A binder for this site on a DUF2478 domain-containing protein from Ignavibacteriota faced a mixed chemical problem. Nonpolar and aromatic side chains from a helix and neighboring strands lay between arginines and a loop bearing two aspartates, so one small surface had to accommodate both greasy and charged groups. All structures and outcomes described here were predicted by computation, and none was checked by experiment.

Target sequence: MNKIKIVTGKIKTGKTTRLMRWATSQKNIDGIFQPVIDDKRFVYHIGSRTLKPLETSETENVTSIGKYNFSNQTFAWSQKILSDYAAKNLDWIIVDEIGPLELQGKGLEPVISKLLSERENIHSKILCVVRDSILEKFIEHYGLQNDYEIFELKE

Starting minibinder, 67 residues: MVENITDEELEEIMEEISSSNLSDEEKKEKYQKLFAELEDDSGISKKVFLKLLWKFLSAEEKYKKEQ

Backbone model:
Amino acid sequence: MNKIKIVTGKIKTGKTTRLMRWATSQKNIDGIFQPVIDDKRFVYHIGSRTLKPLETSETENVTSIGKYNFSNQTFAWSQKILSDYAAKNLDWIIVDEIGPLELQGKGLEPVISKLLSERENIHSKILCVVRDSILEKFIEHYGLQNDYEIFELKE
Amino acid sequence: MVENITDEELEEIMEEISSSNLSDEEKKEKYQKLFAELEDDSGISKKVFLKLLWKFLSAEEKYKKEQ
């Protein structure tokens, strides 16, 4: 059974909401989501029931993508959360979303690389949300050829 | 004010909102208010709290589709 599960699809297809619905029925699950609320991106951590803004109007201590600024403080918080999971006995670890920033070594990196590299040494399945436009690059970047499964969410 | 609401009581409230004749915008607002009132010091499990967030986001998605 492959440890890496990938939820993929196009932008704004409701992937995060459908994954949240699925997650409400799972035991021993933790991780992060990136919901969009009132057109702004947040990070939600299941275990602490904490929601923090990722998008910000601040111009300092940010990572910029086009017209958007993302809080480095929120990224650091998210990285600390994920860094603890290899030592926990979780059935599922949710990482929503891994995107172009992470492929450039930014955003949630280096924690994603470390977590995925340890996949054979942990009990947990790791469920990654990845846009279809970068799926092939994601697989190549993390060396997951023939070591992943596409995870289908019901409507 | 939160008064030691239980998981079961919150799920009942969410079901009342979900099954109501309120508009999707009104449902979104009610879920959002519950989320804000319960953020700290609640005894609500992470599973039920995630369900509240899911309900809130689902209502927002429906409202946006109607615009």

The starting design met the target mainly with its third helix. There the binder's L50, L53 and L57 gathered around the target's M20, W54 lay against the target's T17 and R21, and F56 rested on the target's I37. The binder's second helix and the loop after it added contacts at the side. Each trial altered the parent, meaning the best design up to that point, and was compared with it.

Trial 1, Q32K+K46N, was computed to be favorable. In the binder's second helix, position 32 only grazed the target's D38, whether as glutamine or lysine. Early in the third helix, K46 had packed against the target's I46 and R49; asparagine kept those partners, added G47 and hydrogen-bonded to its backbone. That bond, the removal of a positive charge beside R49, or a new one near D38 could each have helped, and the paired substitutions left the credit undivided. Both were carried forward.

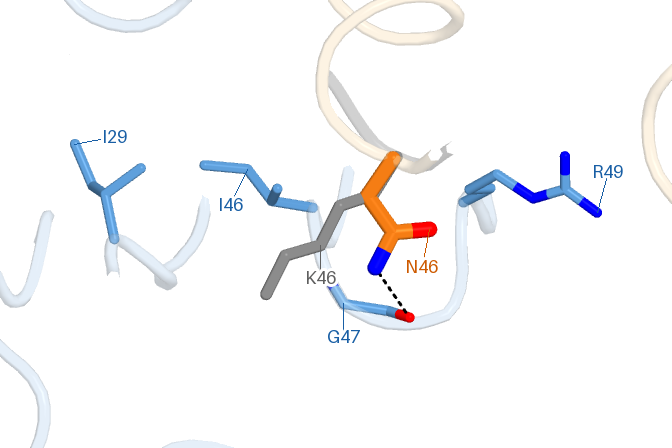
K46N near the target's I29, I46, G47 and R49, with the old side chain gray, the new one orange and target residues blue. These views use one predicted model apiece and draw its polar contacts as dashes; the text follows the consensus of the predictions, so the two can differ.

In trial 2, K47L left predicted affinity essentially unchanged. This third-helix lysine had leaned on the target's T24, whereas leucine reached the target's I29. One modest packing contact apparently replaced another, and the parent was kept.

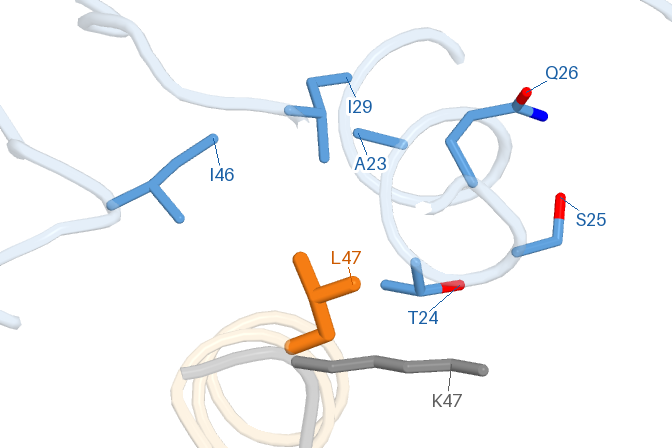
K47L with the target's A23, T24, S25, Q26, I29 and I46.

Trial 3, K47N, also scored level with the parent. Asparagine exchanged the packing on T24 for hydrogen bonds to the target's backbone at T24 and Q26. Since charged, nonpolar and neutral polar residues all fared alike, position 47 seemed to demand little. Lysine stayed.

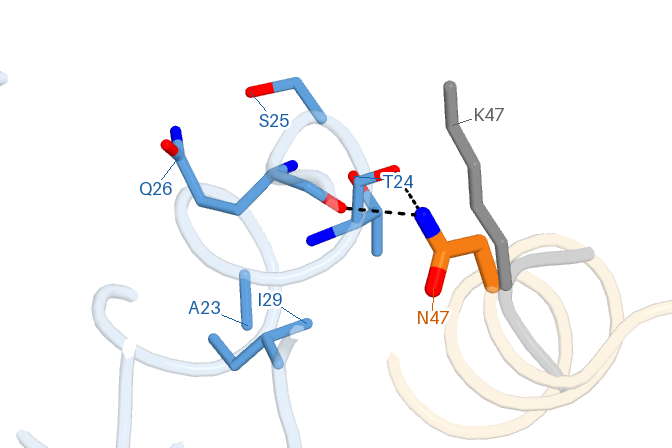
K47N with the target's A23, T24, S25, Q26 and I29.

Trial 4 combined L50I+F56Y and scored far below the parent. The variant could not be placed reliably on the target, so its contacts could not be read. In the parent, the binder's L50 had nestled among the target's M20, A23, T24, F33, Y44 and I46, while F56 covered I37. Isoleucine branches closer to the backbone than leucine, and tyrosine adds a hydroxyl; either might have spoiled the fit. Neither was retained.

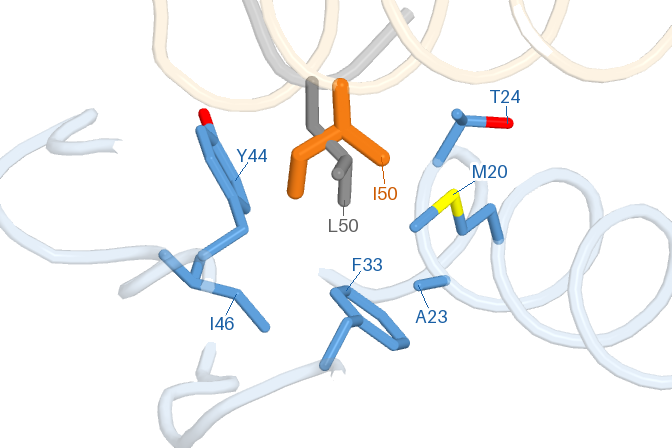
L50I among the target's M20, A23, T24, F33, Y44 and I46.

With F56N in trial 5, predicted affinity was much lower. The small amide scarcely reached the target's I37, on which the phenyl ring had rested, and the binder's N46 lost its packing against the target's I46. Gains elsewhere, including a salt bridge from the binder's K28 to the target's D38, did not compensate. The likely lesson was that I37 needed a broad nonpolar cover. The substitution was dropped.

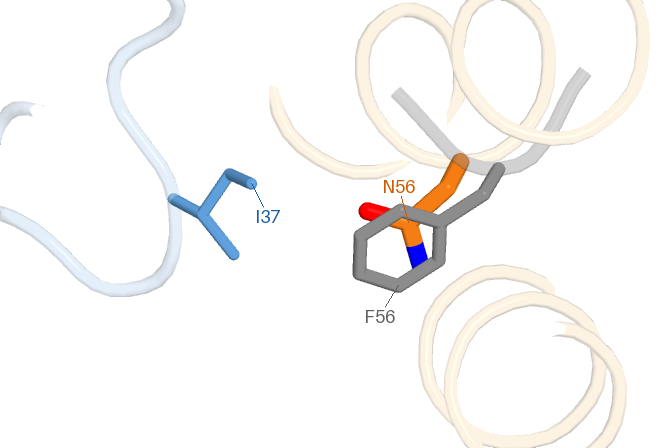
F56N beside the target's I37.

Trial 6, L57D, was computed to be strongly unfavorable, and it yielded no dependable model of the complex. The binder's L57 had fitted against the target's M20, P35 and I37. A carboxylate there would have had to shed water with no charged partner among those residues, a plausible cause of the loss. Leucine remained.

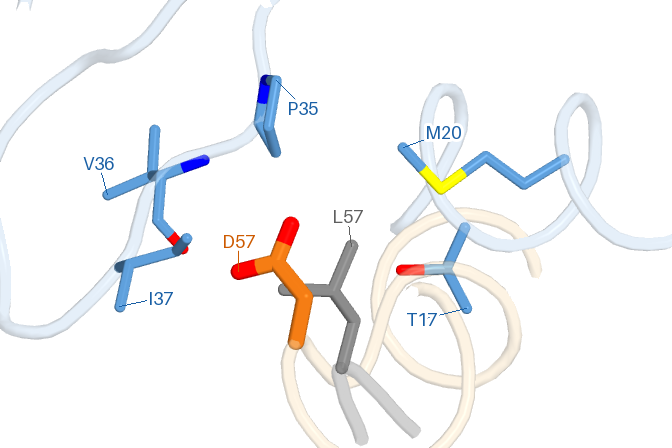
L57D, with the variant overlaid on the earlier design's pose, near the target's T17, M20, P35, V36 and I37.

In trial 7, E61I scored about the same as the parent and was not adopted. Late in the third helix, the glutamate had both packed against the target's T17 and hydrogen-bonded to it. Isoleucine preserved only the packing, and the binder's N46 slipped off the target's I46. The hydrogen bond thus appeared dispensable, perhaps because water could serve T17 equally well.

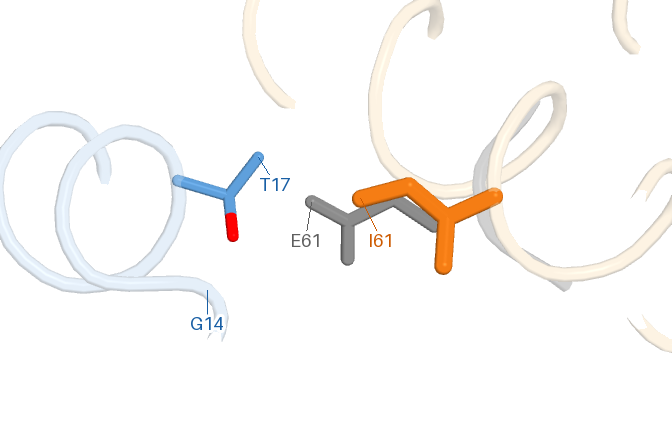
E61I near the target's G14 and T17.

Predicted affinity was far lower for L50S in trial 8. Serine hydrogen-bonded to the target's Y44 and still touched it, but gave up the leucine's contacts with M20, A23, T24, F33 and I46. The disturbance spread: the binder's F35 left the target's Y44, and its N46 stopped packing on the target's I46 and G47, though it gained a hydrogen bond to the I46 backbone. Such polar bonds seemed poor payment for an emptied hydrophobic pocket, and L50 was kept.

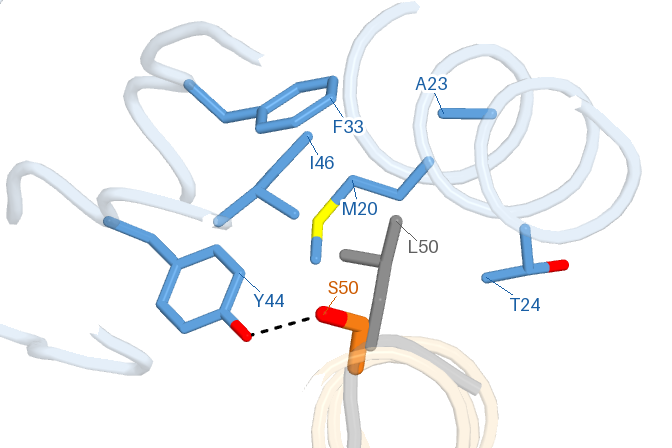
L50S among the target's M20, A23, T24, F33, Y44 and I46.

Trial 9, K51L, was computed to be unfavorable. The binder's K51, in the third helix, had only brushed the target's T24. Leucine packed against it, while the binder's W54 gained contact with the target's M20 and a hydrogen bond to the T17 backbone. These added contacts did not explain the decline, and the parent stood.

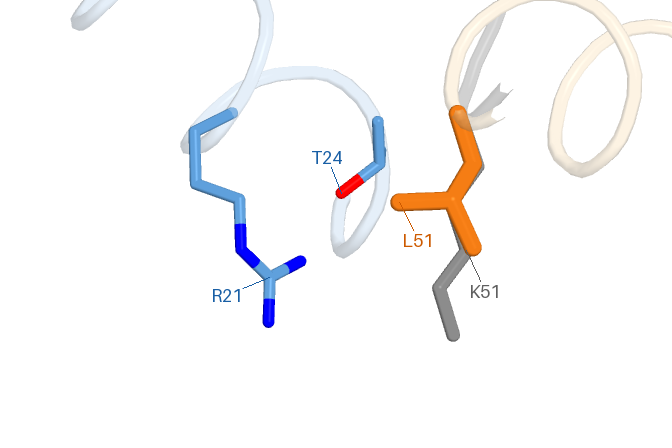
K51L near the target's R21 and T24.

Trial 10 paired L50S+E60L and scored below the parent. Serine again retained only the target's Y44. Farther along the third helix, E60 had hydrogen-bonded to the backbone of the target's D38 while sitting near its like charge; leucine packed on I37 instead. The backbone of the binder's L38 and E39 also gained hydrogen bonds to the target's R49. The loss was milder than with L50S alone, suggesting that E60L offset some damage, possibly by removing the repulsion. Neither substitution was carried forward.

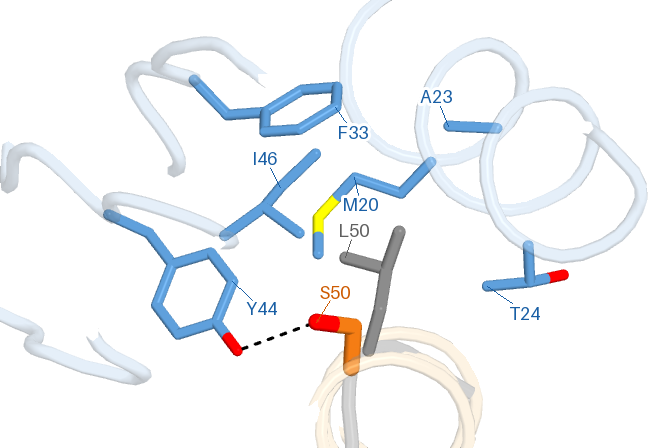
L50S, from the paired variant, with the target's M20, A23, T24, F33, Y44 and I46.

D40I, in trial 11, was computed to be neutral. In the loop before the binder's third helix, aspartate had made only glancing contact with the target's R49. The variant bonded to R49 through its backbone, which requires no particular side chain, and the binder's K47 traded packing on the target's T24 for a hydrogen bond to the Q26 backbone. With no net benefit, D40 stayed.

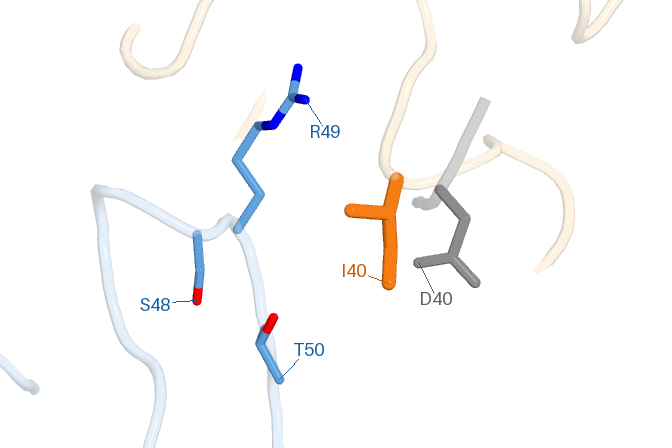
D40I beside the target's S48, R49 and T50.

In trial 12, F56W scored above the parent. Phenylalanine had packed on the target's I37 alone, whereas the larger indole spanned I37 and the target's L51. Together with the steep loss for asparagine, this suggested that the position rewarded a wide ring able to cover nonpolar surface. The W56 variant became the parent.

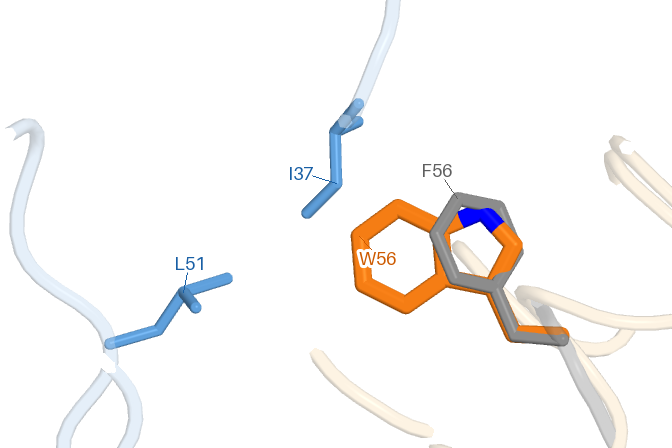
F56W with the target's I37 and L51.

Trial 13, S58D, made no appreciable difference to predicted affinity. This third-helix serine had skimmed the target's T17, and aspartate made no lasting contact. The charge so costly at neighboring position 57 was tolerated here, presumably because it could stay in water. It was not taken up.

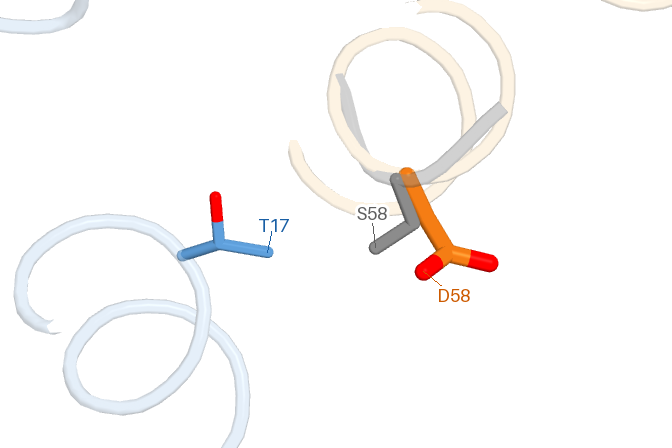
S58D near the target's T17.

For K64R in trial 14, predicted affinity was about unchanged. Near the binder's C terminus, lysine had formed a salt bridge with the target's D39, while arginine lay only loosely against V36 and D39. Either the bridge was worth little or a nearby positive charge sufficed. K64 was retained.

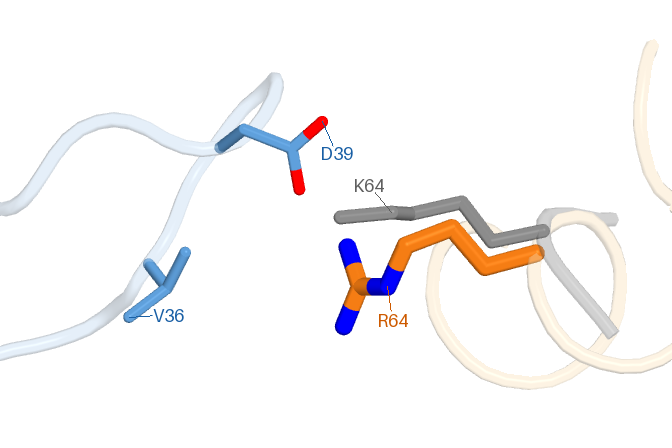
K64R near the target's V36 and D39.

Trial 15, F35Y, scored on a par with the parent. In the binder's second helix, phenylalanine had packed on the target's Y44 and L51. Tyrosine kept only L51, and the binder's W56 lost its own contact with that leucine. The contacts did not reveal why these losses cost so little, a reason for caution about crediting the earlier tryptophan gain wholly to L51. F35 stayed.

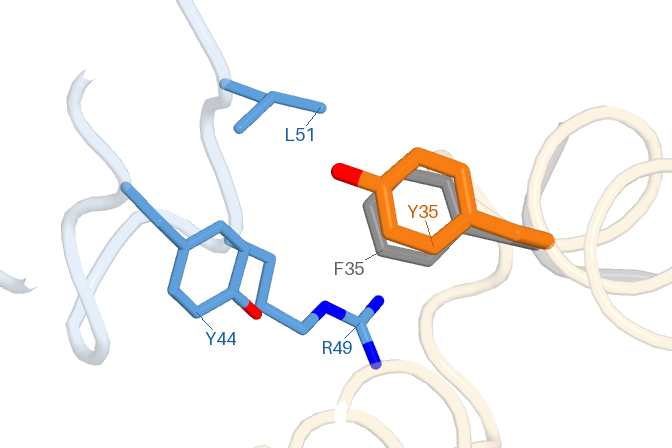
F35Y with the target's Y44, R49 and L51.

In trial 16, E60H was computed to be neutral. The parent's glutamate packed on the target's I37 and bonded to the D38 backbone, still close to that residue's negative charge. Histidine kept both interactions, packed against D38 and hydrogen-bonded to its side chain, while the binder's W54 gained contact with the target's M20. Removing the like charge evidently did not guarantee improvement, and the parent was unchanged.

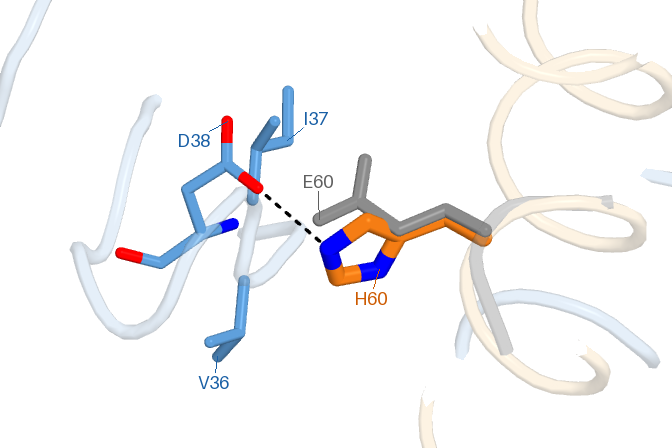
E60H beside the target's V36, I37 and D38.

L38E, in trial 17, left predicted affinity where it was. The binder's L38, in the second helix, lay at the very fringe of the target's R49, and so did the glutamate. No salt bridge formed, probably because the opposite charges stayed too far apart. Leucine was kept.

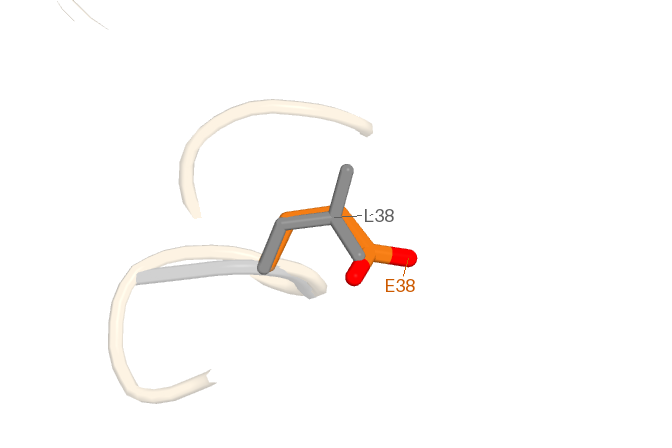
L38E, with no target residue close enough to be drawn.

With E60Q in trial 18, predicted affinity was higher. Glutamine gave up the packing on the target's I37 but kept the hydrogen bond to the D38 backbone and added one to the backbone of V36. An amide has the reach of glutamate without its charge, and can donate hydrogen bonds as well as accept them. Because histidine had brought no gain, this fit to the loop backbone probably mattered alongside relief of the repulsion. The substitution was adopted.

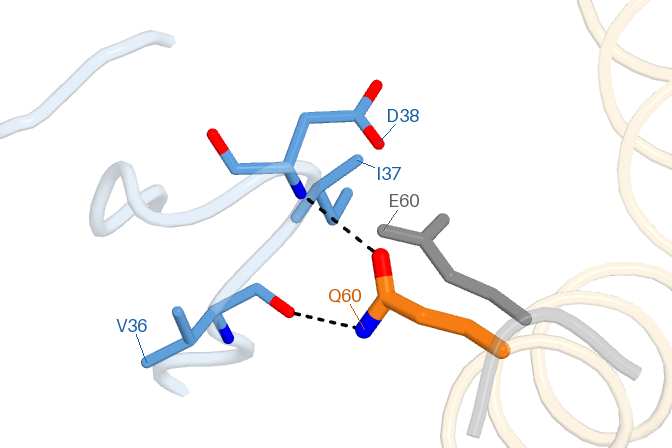
E60Q beside the target's V36, I37 and D38.

The best design overall carried Q32K+K46N+F56W+E60Q and scored far above the starting design. Its interface was predicted with confidence, and in it the binder's K28 and K32 both formed salt bridges with the target's D38.

Final sequence: MVENITDEELEEIMEEISSSNLSDEEKKEKYKKLFAELEDDSGISNKVFLKLLWKWLSAQEKYKKEQ

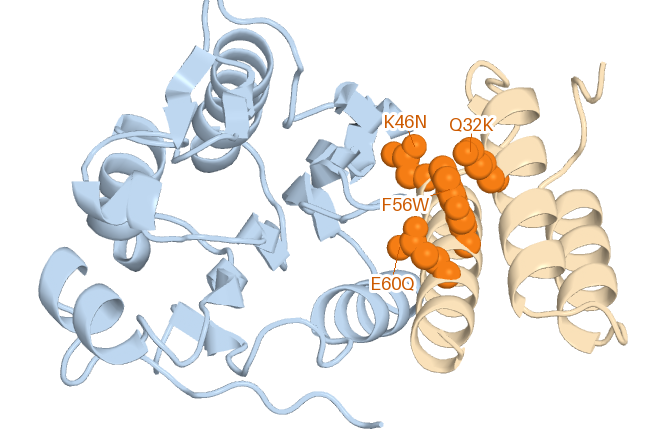
The final complex, with the target pale blue, the binder pale orange and side chains that differ from the start shown as orange spheres.

The predictions favored a binder whose third helix presented a continuous hydrophobic face: leucine at 50 in the pocket around the target's M20, F33 and Y44, leucine at 57 against M20, P35 and I37, and tryptophan at 56 over I37 and L51. The binder's F49, L53 and W54 completed that face, though they were never varied. At its edges, the predictions favored neutral amides that met the target's backbone, namely glutamine at 60 and, less certainly, asparagine at 46, which had arrived together with K32. Binder positions 35, 38, 40, 47, 58, 61 and 64 tolerated the substitutions tried without benefiting. The choices to avoid were small polar or charged residues at 50, 56 and 57, leucine at 51, and the L50I+F56Y pair, while glutamate at 60, beside the target's acidic loop, was better replaced by its amide.